A tryptophan on a target helix sits against the antibody's CDR-H2 loop, with a second tryptophan one turn along and a stretch of strand and loop nearby. The target is a Rho termination factor-like N-terminal domain-containing protein from Bacillota, possibly just one domain of it.

Target sequence: MILGVSILAKIYAPNKGYAGVTAGVSFSNGVGETEDKWLIQWFKNKGYKVVEEKKLEELTVAELRKMAAEKGIEGYSDMRKAELIKTLEG

Starting antibody Fv: VH: QVQLVQSGAEVKKPGSSVKVSCKASGYTFTDYFISWVRQAPGQGLEYLGYIDPEQDLANYNEKFKGRVTITADKSTSTAYMELSSLRSEDTAVYYCARQPIFSGGPGGKYVWGQGTMVTVSS VL: DVVMTQSPLSLPVTLGQPASISCRSSQSLLQPNGVLALNWFQQRPGQSPRRLIYKASDRDSGVPDRFSGSGSGTDFTLKISRVEAEDVGVYYCMQHVNSRITFGQGTKLEIK

In silico complex, binder last:
Amino acid sequence: MILGVSILAKIYAPNKGYAGVTAGVSFSNGVGETEDKWLIQWFKNKGYKVVEEKKLEELTVAELRKMAAEKGIEGYSDMRKAELIKTLEG
Amino acid sequence: QVQLVQSGAEVKKPGSSVKVSCKASGYTFTDYFISWVRQAPGQGLEYLGYIDPEQDLANYNEKFKGRVTITADKSTSTAYMELSSLRSEDTAVYYCARQPIFSGGPGGKYVWGQGTMVTVSS
Amino acid sequence: DVVMTQSPLSLPVTLGQPASISCRSSQSLLQPNGVLALNWFQQRPGQSPRRLIYKASDRDSGVPDRFSGSGSGTDFTLKISRVEAEDVGVYYCMQHVNSRITFGQGTKLEIK
Repeated sequence: MILGVSILAKIYAPNKGYAGVTAGVSFSNGVGETEDKWLIQWFKNKGYKVVEEKKLEELTVAELRKMAAEKGIEGYSDMRKAELIKTLEG
Repeated sequence: QVQLVQSGAEVKKPGSSVKVSCKASGYTFTDYFISWVRQAPGQGLEYLGYIDPEQDLANYNEKFKGRVTITADKSTSTAYMELSSLRSEDTAVYYCARQPIFSGGPGGKYVWGQGTMVTVSS
Repeated sequence: DVVMTQSPLSLPVTLGQPASISCRSSQSLLQPNGVLALNWFQQRPGQSPRRLIYKASDRDSGVPDRFSGSGSGTDFTLKISRVEAEDVGVYYCMQHVNSRITFGQGTKLEIK
């Protein structure tokens, strides 16, 4: 997991046509979205299908370099922001 | 029929802790969140946090993180709120409420406990 | 945190007349599917709160149709078309975006 990055999660309800509010998350056609870490974990614990997307564009170059270092990526100190993001998305 | 019954009033000294109980009946305890809200005398409602009793997993208002602990006991259908390091500004009525997970419909109602007065004084 | 600001804080109303309570949020309460994450609660003197309105405009069951909610984005209104004696109490708006609940300060409704 990339630390410090906003995570946007899509939550898939068992009923593909579900339109309602569950745990404060609004669903349309069986799909809800949240960035809240507590809710993401809650939906996972309840057995919902959760697909997470990292929002790397919200980070500074320094933060992206720190993440690259933590993942063991070589040459990250010479990369520009767009290259760092592309490499981390991978 | 649906009922939340809270523990009785408490008088506490500054620096101590209080633990308020909230016993639920008349519904399936693990199907709803339990939230905790307080109200200082003559003041508005202030949210403390809530718990999913099925998982015993609480989500807190950041203002109270580190001082408040919310738990649930499925075997007794009882939720608890503990507030530590009490100060005079913590004097309030503390409410538990059954918070619907699914908004709307007849089964989606909030149900509130009767409130527990906690007085913090020297 | 999302800050909820109510106005007025005190609302004296003549019996049988309309009342209007405003609630503003520091950020949008509109969720992805167009649902507004706003509730209205009523607290009668000496009683626990009771939910009146959810999704900004939907009445809870058993709530009289003289209560209506409206609004969009950051501006919300609770209206009582004809105030009755039983309507005396404090009214709170509440937001629940991302399960991070905050209340407005409350509006005390009184009969003049």

Nothing here is measured: the structures are predicted, and each effect on binding is judged from a model's rating of the interface. Numbering runs sequentially along each chain. Binder residues carry VH or VL, and residues without a chain label belong to the target.

## Variant 1

VH L57N + VL N98D is strongly disfavored by the calculation relative to the start. VH L57 originally rests on W38, while VL N98 hydrogen-bonds to T34 and lies against D36. The variant has no reliable pose, but a polar amide beside tryptophan and an acid beside aspartate are both plausible costs.

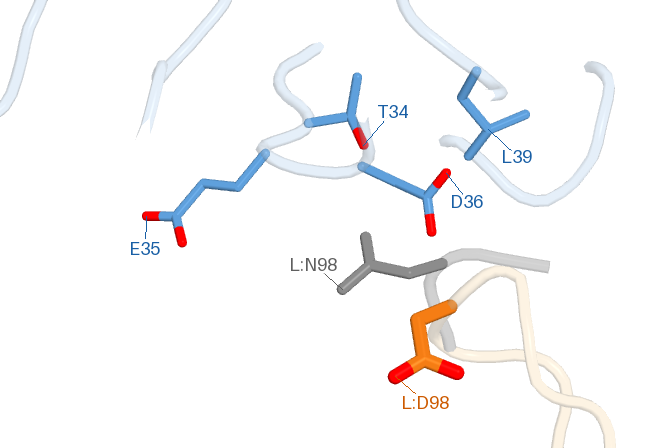
VL N98D overlaid on the earlier pose, with the old side chain gray, the new one orange and target T34, E35, D36 and L39 blue. Each close-up shows one of several predicted models, with close polar atoms joined by dashes; the text counts only contacts that most of the models share.

## Variant 2

VH I101F, in CDR-H3, is heavily disfavored. The isoleucine forms a main-chain hydrogen bond with A23 and fits against A23 and W42. The model cannot place the phenylalanine variant with confidence, which suggests that the ring suits this space poorly despite being hydrophobic.

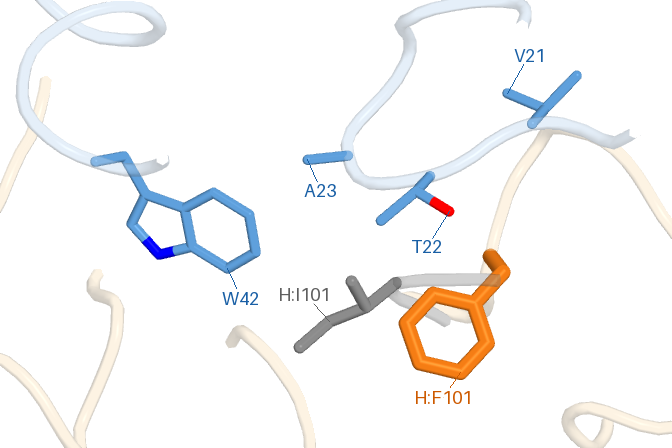
VH I101F overlaid on the earlier pose, near target V21, T22, A23 and W42.

## Variant 3

With VH A58I + VH I101A, the calculation strongly disfavors the design. No dependable pose emerges. Alanine at VH 101 would remove most of the side chain that meets A23 and W42, while a branched residue at VH 58 might disturb that position's backbone hydrogen bond to W38.

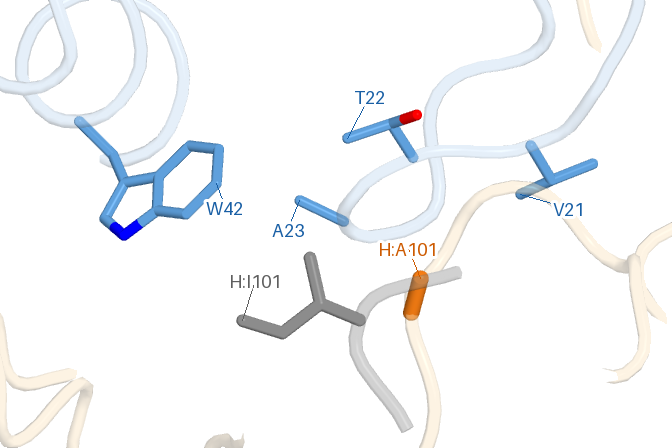
VH I101A superimposed on the earlier pose, with target V21, T22, A23 and W42.

## Variant 4

VH F33H + VL H96D is disfavored by a wide margin. In the start, VH F33 of CDR-H1 covers A23 and W42, and VL H96 of CDR-L3 only grazes G24. The new geometry is uncertain; either a more polar ring on this hydrophobic patch or a charge near G24 could be responsible.

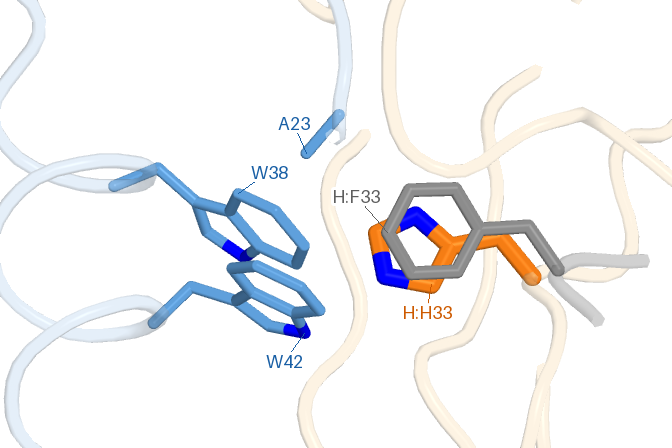
VH F33H overlaid on the earlier pose, beside target A23, W38 and W42.

## Variant 5

The pair VH F33Y + VH Y50T comes out strongly disfavored. One swap adds a hydroxyl to the ring facing A23 and W42, and the other removes a ring that leans on W38. Without a trustworthy pose, crowding and lost aromatic contact are only possible explanations.

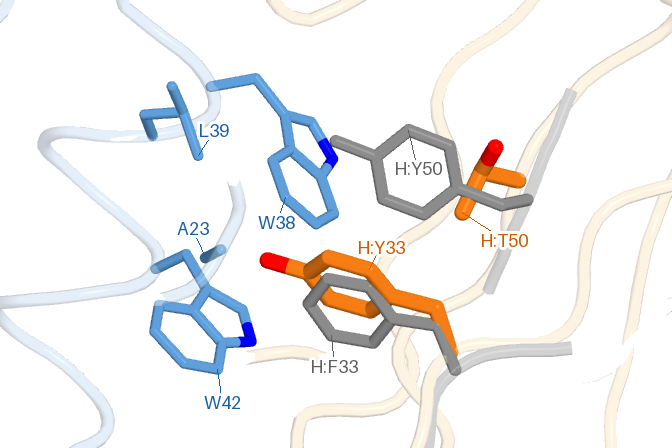
VH F33Y + VH Y50T on the earlier pose, with target A23, W38, L39 and W42.

## Variant 6

VH L57Y + VL Q31Y is sharply disfavored. VL Q31, in CDR-L1, hydrogen-bonds to S26 and the backbone of G24, an arrangement that a rigid tyrosine probably cannot copy. The other tyrosine may sit badly where VH L57 meets W38, though the model settles on no clear placement.

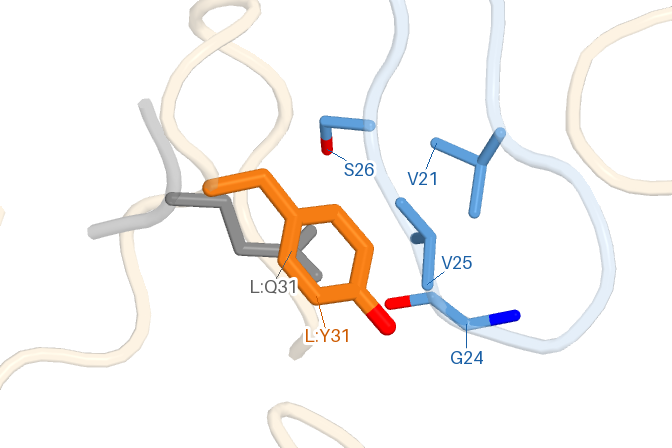
VL Q31Y overlaid on the earlier pose, near target V21, G24, V25 and S26.

## Variant 7

VL N98Y + VL S99R, both in CDR-L3, is disfavored by the calculation. The tyrosine gives up the hydrogen bond to T34 and finds no lasting contact. The arginine lies against D36, replacing the serine's contact with L39 and its hydrogen bond to the A23 backbone. VL Q31 also loses its bond to G24 and VL N33 its packing against S26, so the disturbance seems to reach CDR-L1.

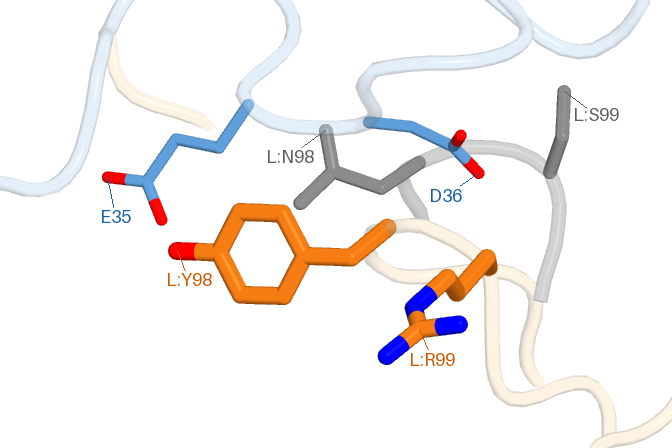
VL N98Y + VL S99R near target E35 and D36, with the old binder overlaid on the new pose.

## Variant 8

Against the running best, VH Q55F + VL N33L is disfavored. Both swaps replace hydrogen-bonding amides with hydrophobic groups: VH Q55 bonds to N45, and VL N33 to S26 and the F27 backbone. Losing these bonds may explain the result, although the new pose is too uncertain to tell.

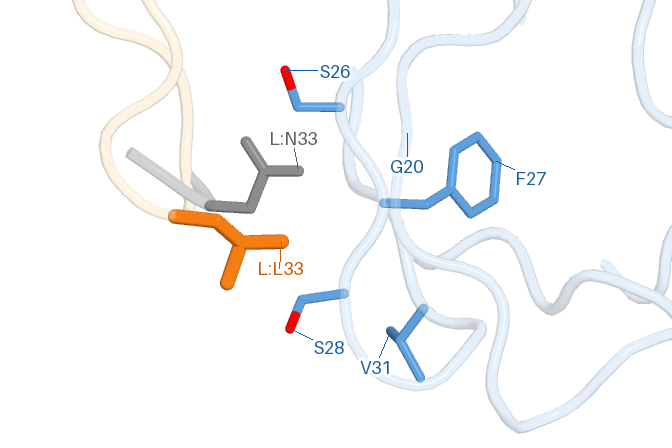
VL N33L with target G20, S26, F27, S28 and V31.

## Variant 9

VH A58T + VH F102E is disfavored, leaving the start as the running best. VH F102 lays its ring on T22, and glutamate is probably a poor substitute for that broad, nonpolar face. Threonine could also shift the VH 58 backbone beside W38. There is no firm pose against which to check either idea.

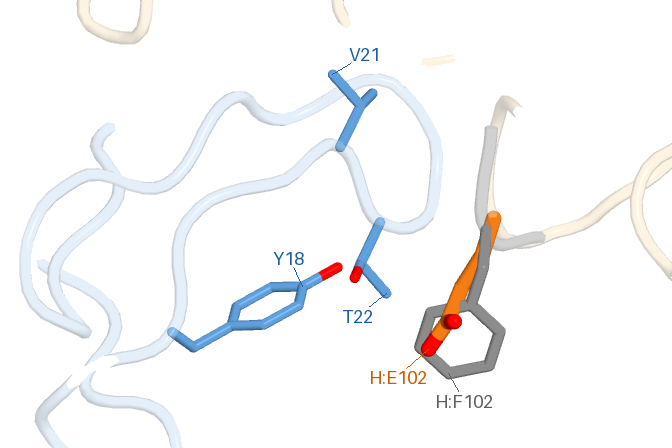
VH F102E beside target Y18, V21 and T22.

## Variant 10

VH S103E is favored by the calculation and becomes the running best. Like the serine, this CDR-H3 glutamate touches V21 and pairs with it backbone to backbone, a bond that needs no particular side chain. The unchanged contacts do not explain the gain.

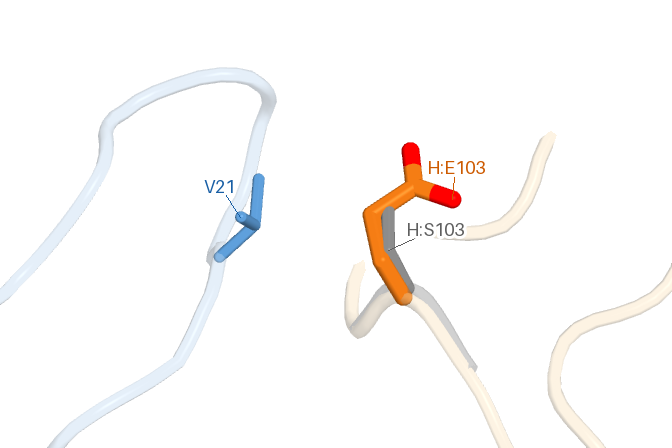
VH S103E next to target V21.

## Variant 11

Adding VH I101P + VL Q31I gives a strongly disfavored design. Its placement is unreliable, so the reasons are inferred. Proline lacks a backbone NH and constrains the loop, which could upset the pairing of VH 101 with A23. An isoleucine side chain at VL 31 cannot hydrogen-bond to G24 or S26.

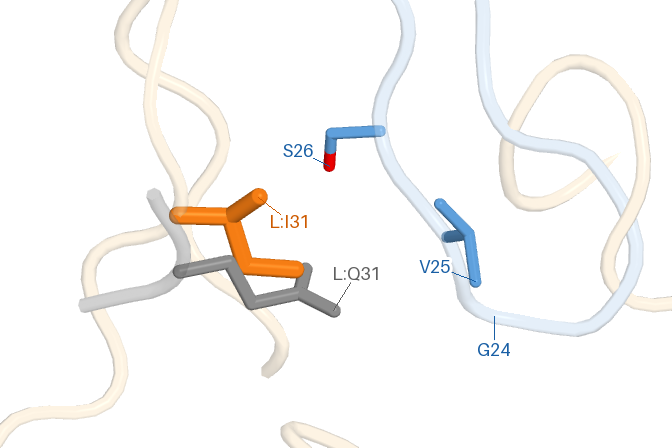
VL Q31I superimposed on the earlier pose, with target G24, V25 and S26.

## Variant 12

VH Q55N + VH L57M is favored, and both CDR-H2 swaps join the running best. The shorter VH N55 loses the hydrogen bond to N45 and only brushes W42, N45 and K46. Where leucine meets W38, the flexible VH M57 stretches along the helix over W38, Q41, W42 and N45. That wider coverage may outweigh the lost bond, but this variant does not separate the swaps.

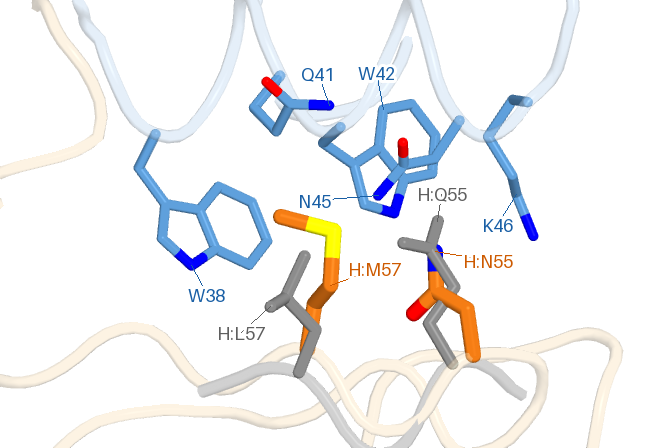
VH Q55N + VH L57M along target W38, Q41, W42, N45 and K46.

## Variant 13

For VH D52Y + VH F102W, the result is heavily disfavored. VH D52 hydrogen-bonds to W42 and forms a salt bridge with K46. Tyrosine touches both and hydrogen-bonds to K46, but gives up the charge pair and the bond to W42, a plausible cost. VH W102 keeps the contact with T22, and VH F33 gains one with W38.

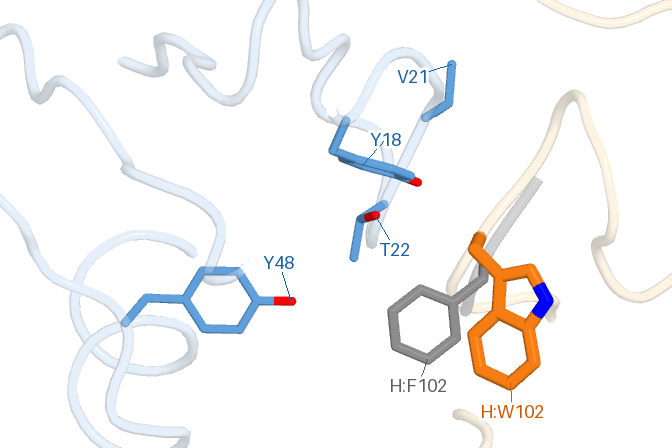
VH F102W among target Y18, V21, T22 and Y48.

## Variant 14

The reversal VH M57L is disfavored, so methionine stays. Leucine still reaches W38, W42 and N45 but misses Q41. Elsewhere, VL N33 gains contact with F27 and VL R100 a salt bridge to D36, without making up the difference. This isolates a preference for methionine when VH N55 is present, perhaps because its longer, unbranched chain follows the helix better.

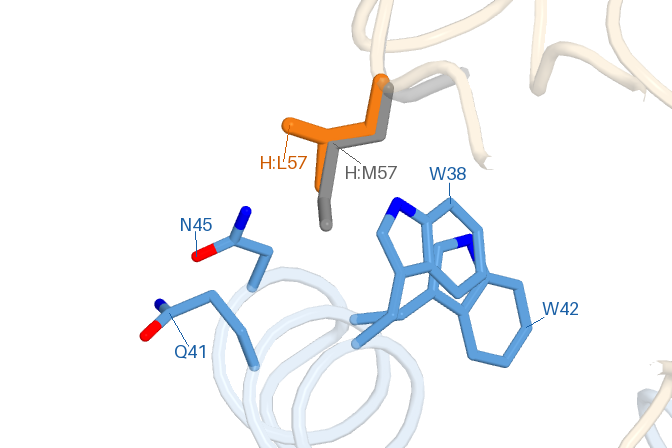
VH M57L against target W38, Q41, W42 and N45.

## Variant 15

VH I101L + VL V35L is disfavored by a large margin. VH L101 keeps the isoleucine's contacts and adds T22, VL L35 stays on S26, and VL R100 gains a salt bridge to D36. These contacts do not account for the drop. Both swaps remove branching next to the backbone, which may matter for loop shape.

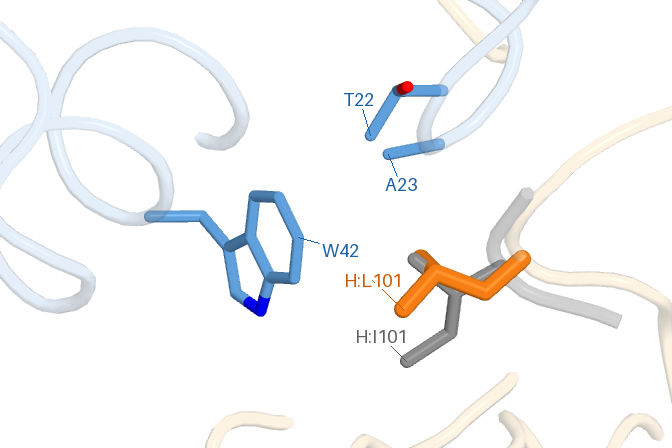
VH I101L with target T22, A23 and W42.

## Variant 16

On its own, VH D52Y is strongly disfavored. Tyrosine again rests on W42 and K46 and hydrogen-bonds to the lysine, while VH F33 picks up W38. The hydrogen bond to W42 disappears, as do the salt bridges to K46 from both VH D52 and VH E54. This swap alone is enough for a large loss, suggesting that the spot calls for a compact acid.

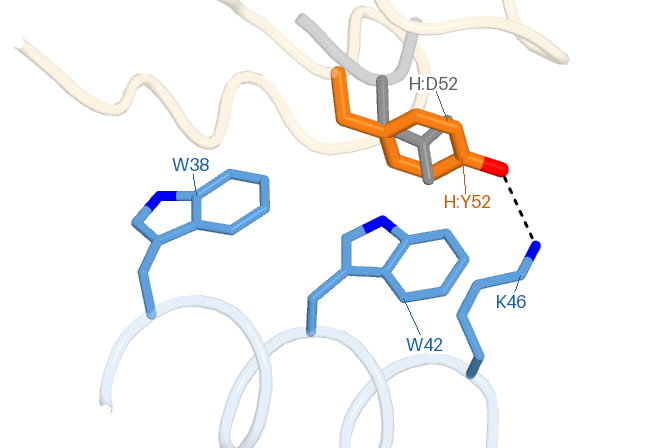
VH D52Y beside target W38, W42 and K46.

## Variant 17

VL H96N + VL R100Q is favored by the calculation and carried forward. VL N96 only skims G24, where histidine sits more closely, and VL Q100 grazes D36, whereas the arginine has no stable contact in the preceding running best. Nearby, VL S99 gains a backbone hydrogen bond to D36 and contact with W38, while VH M57 loses its packing on N45 and VH I101 its packing on A23. Smaller side chains may let CDR-L3 settle better, though neither swap can be credited alone.

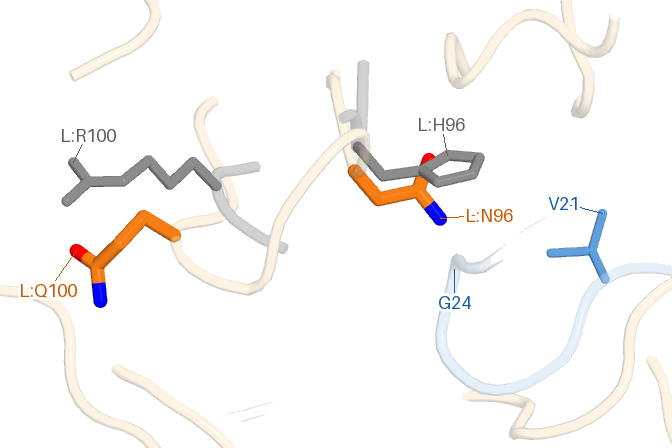
VL H96N + VL R100Q with target V21 and G24.

## Variant 18

VH F102R is strongly disfavored. The phenylalanine lies on T22, and its replacement leaves the model without a convincing pose. Since the variant carrying glutamate here also loses, the missing ring seems a likelier cause than the sign of the charge.

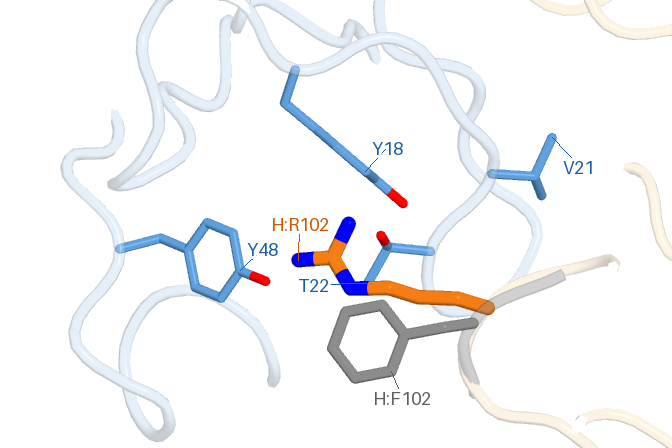
VH F102R overlaid on the earlier pose, near target Y18, V21, T22 and Y48.

## The resulting design

The overall best is variant 17, which carries VH Q55N + VH L57M + VH S103E + VL H96N + VL R100Q. The calculation strongly favors it over the start, and its interface is predicted with confidence.

Final Fv: VH: QVQLVQSGAEVKKPGSSVKVSCKASGYTFTDYFISWVRQAPGQGLEYLGYIDPENDMANYNEKFKGRVTITADKSTSTAYMELSSLRSEDTAVYYCARQPIFEGGPGGKYVWGQGTMVTVSS VL: DVVMTQSPLSLPVTLGQPASISCRSSQSLLQPNGVLALNWFQQRPGQSPRRLIYKASDRDSGVPDRFSGSGSGTDFTLKISRVEAEDVGVYYCMQNVNSQITFGQGTKLEIK

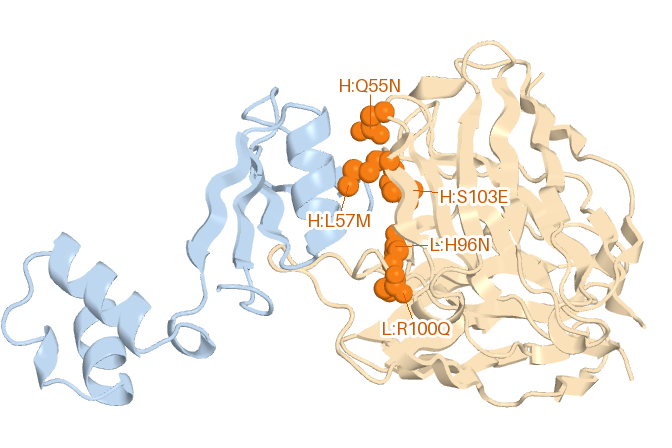
The final complex, with the target pale blue, the binder pale orange and side chains that differ from the start as orange spheres.

## What the target wants

On the helix, the predictions favor hydrophobic cover for the tryptophans: VH Y50 on W38, VH F33 and VH I101 on W42, and VH M57 across both and onto Q41. Single swaps support methionine over leucine at VH 57 and isoleucine over phenylalanine at VH 101. Beside this patch, the predictions favor a small acid at VH 52, which bonds to W42 and joins VH E54 in pairing with K46.

From V21 to A23, the favored designs pair the CDR-H3 backbone with the target's through VH 101 and VH 103, and keep the ring of VH F102 on T22. Glutamate is preferred to serine at VH 103, for no visible reason. In VL, these designs hold the amides of VL Q31 and VL N33 near S26, and neutral polar residues in CDR-L3 near G24 and D36, though all the VL evidence comes from paired swaps.

The predictions argue against tyrosine at VH 52, a charged residue at VH 102 and, less certainly, bulky or hydrophobic replacements for the polar VL contacts. Every variant that alters VH I101 is strongly disfavored, so that isoleucine is best kept.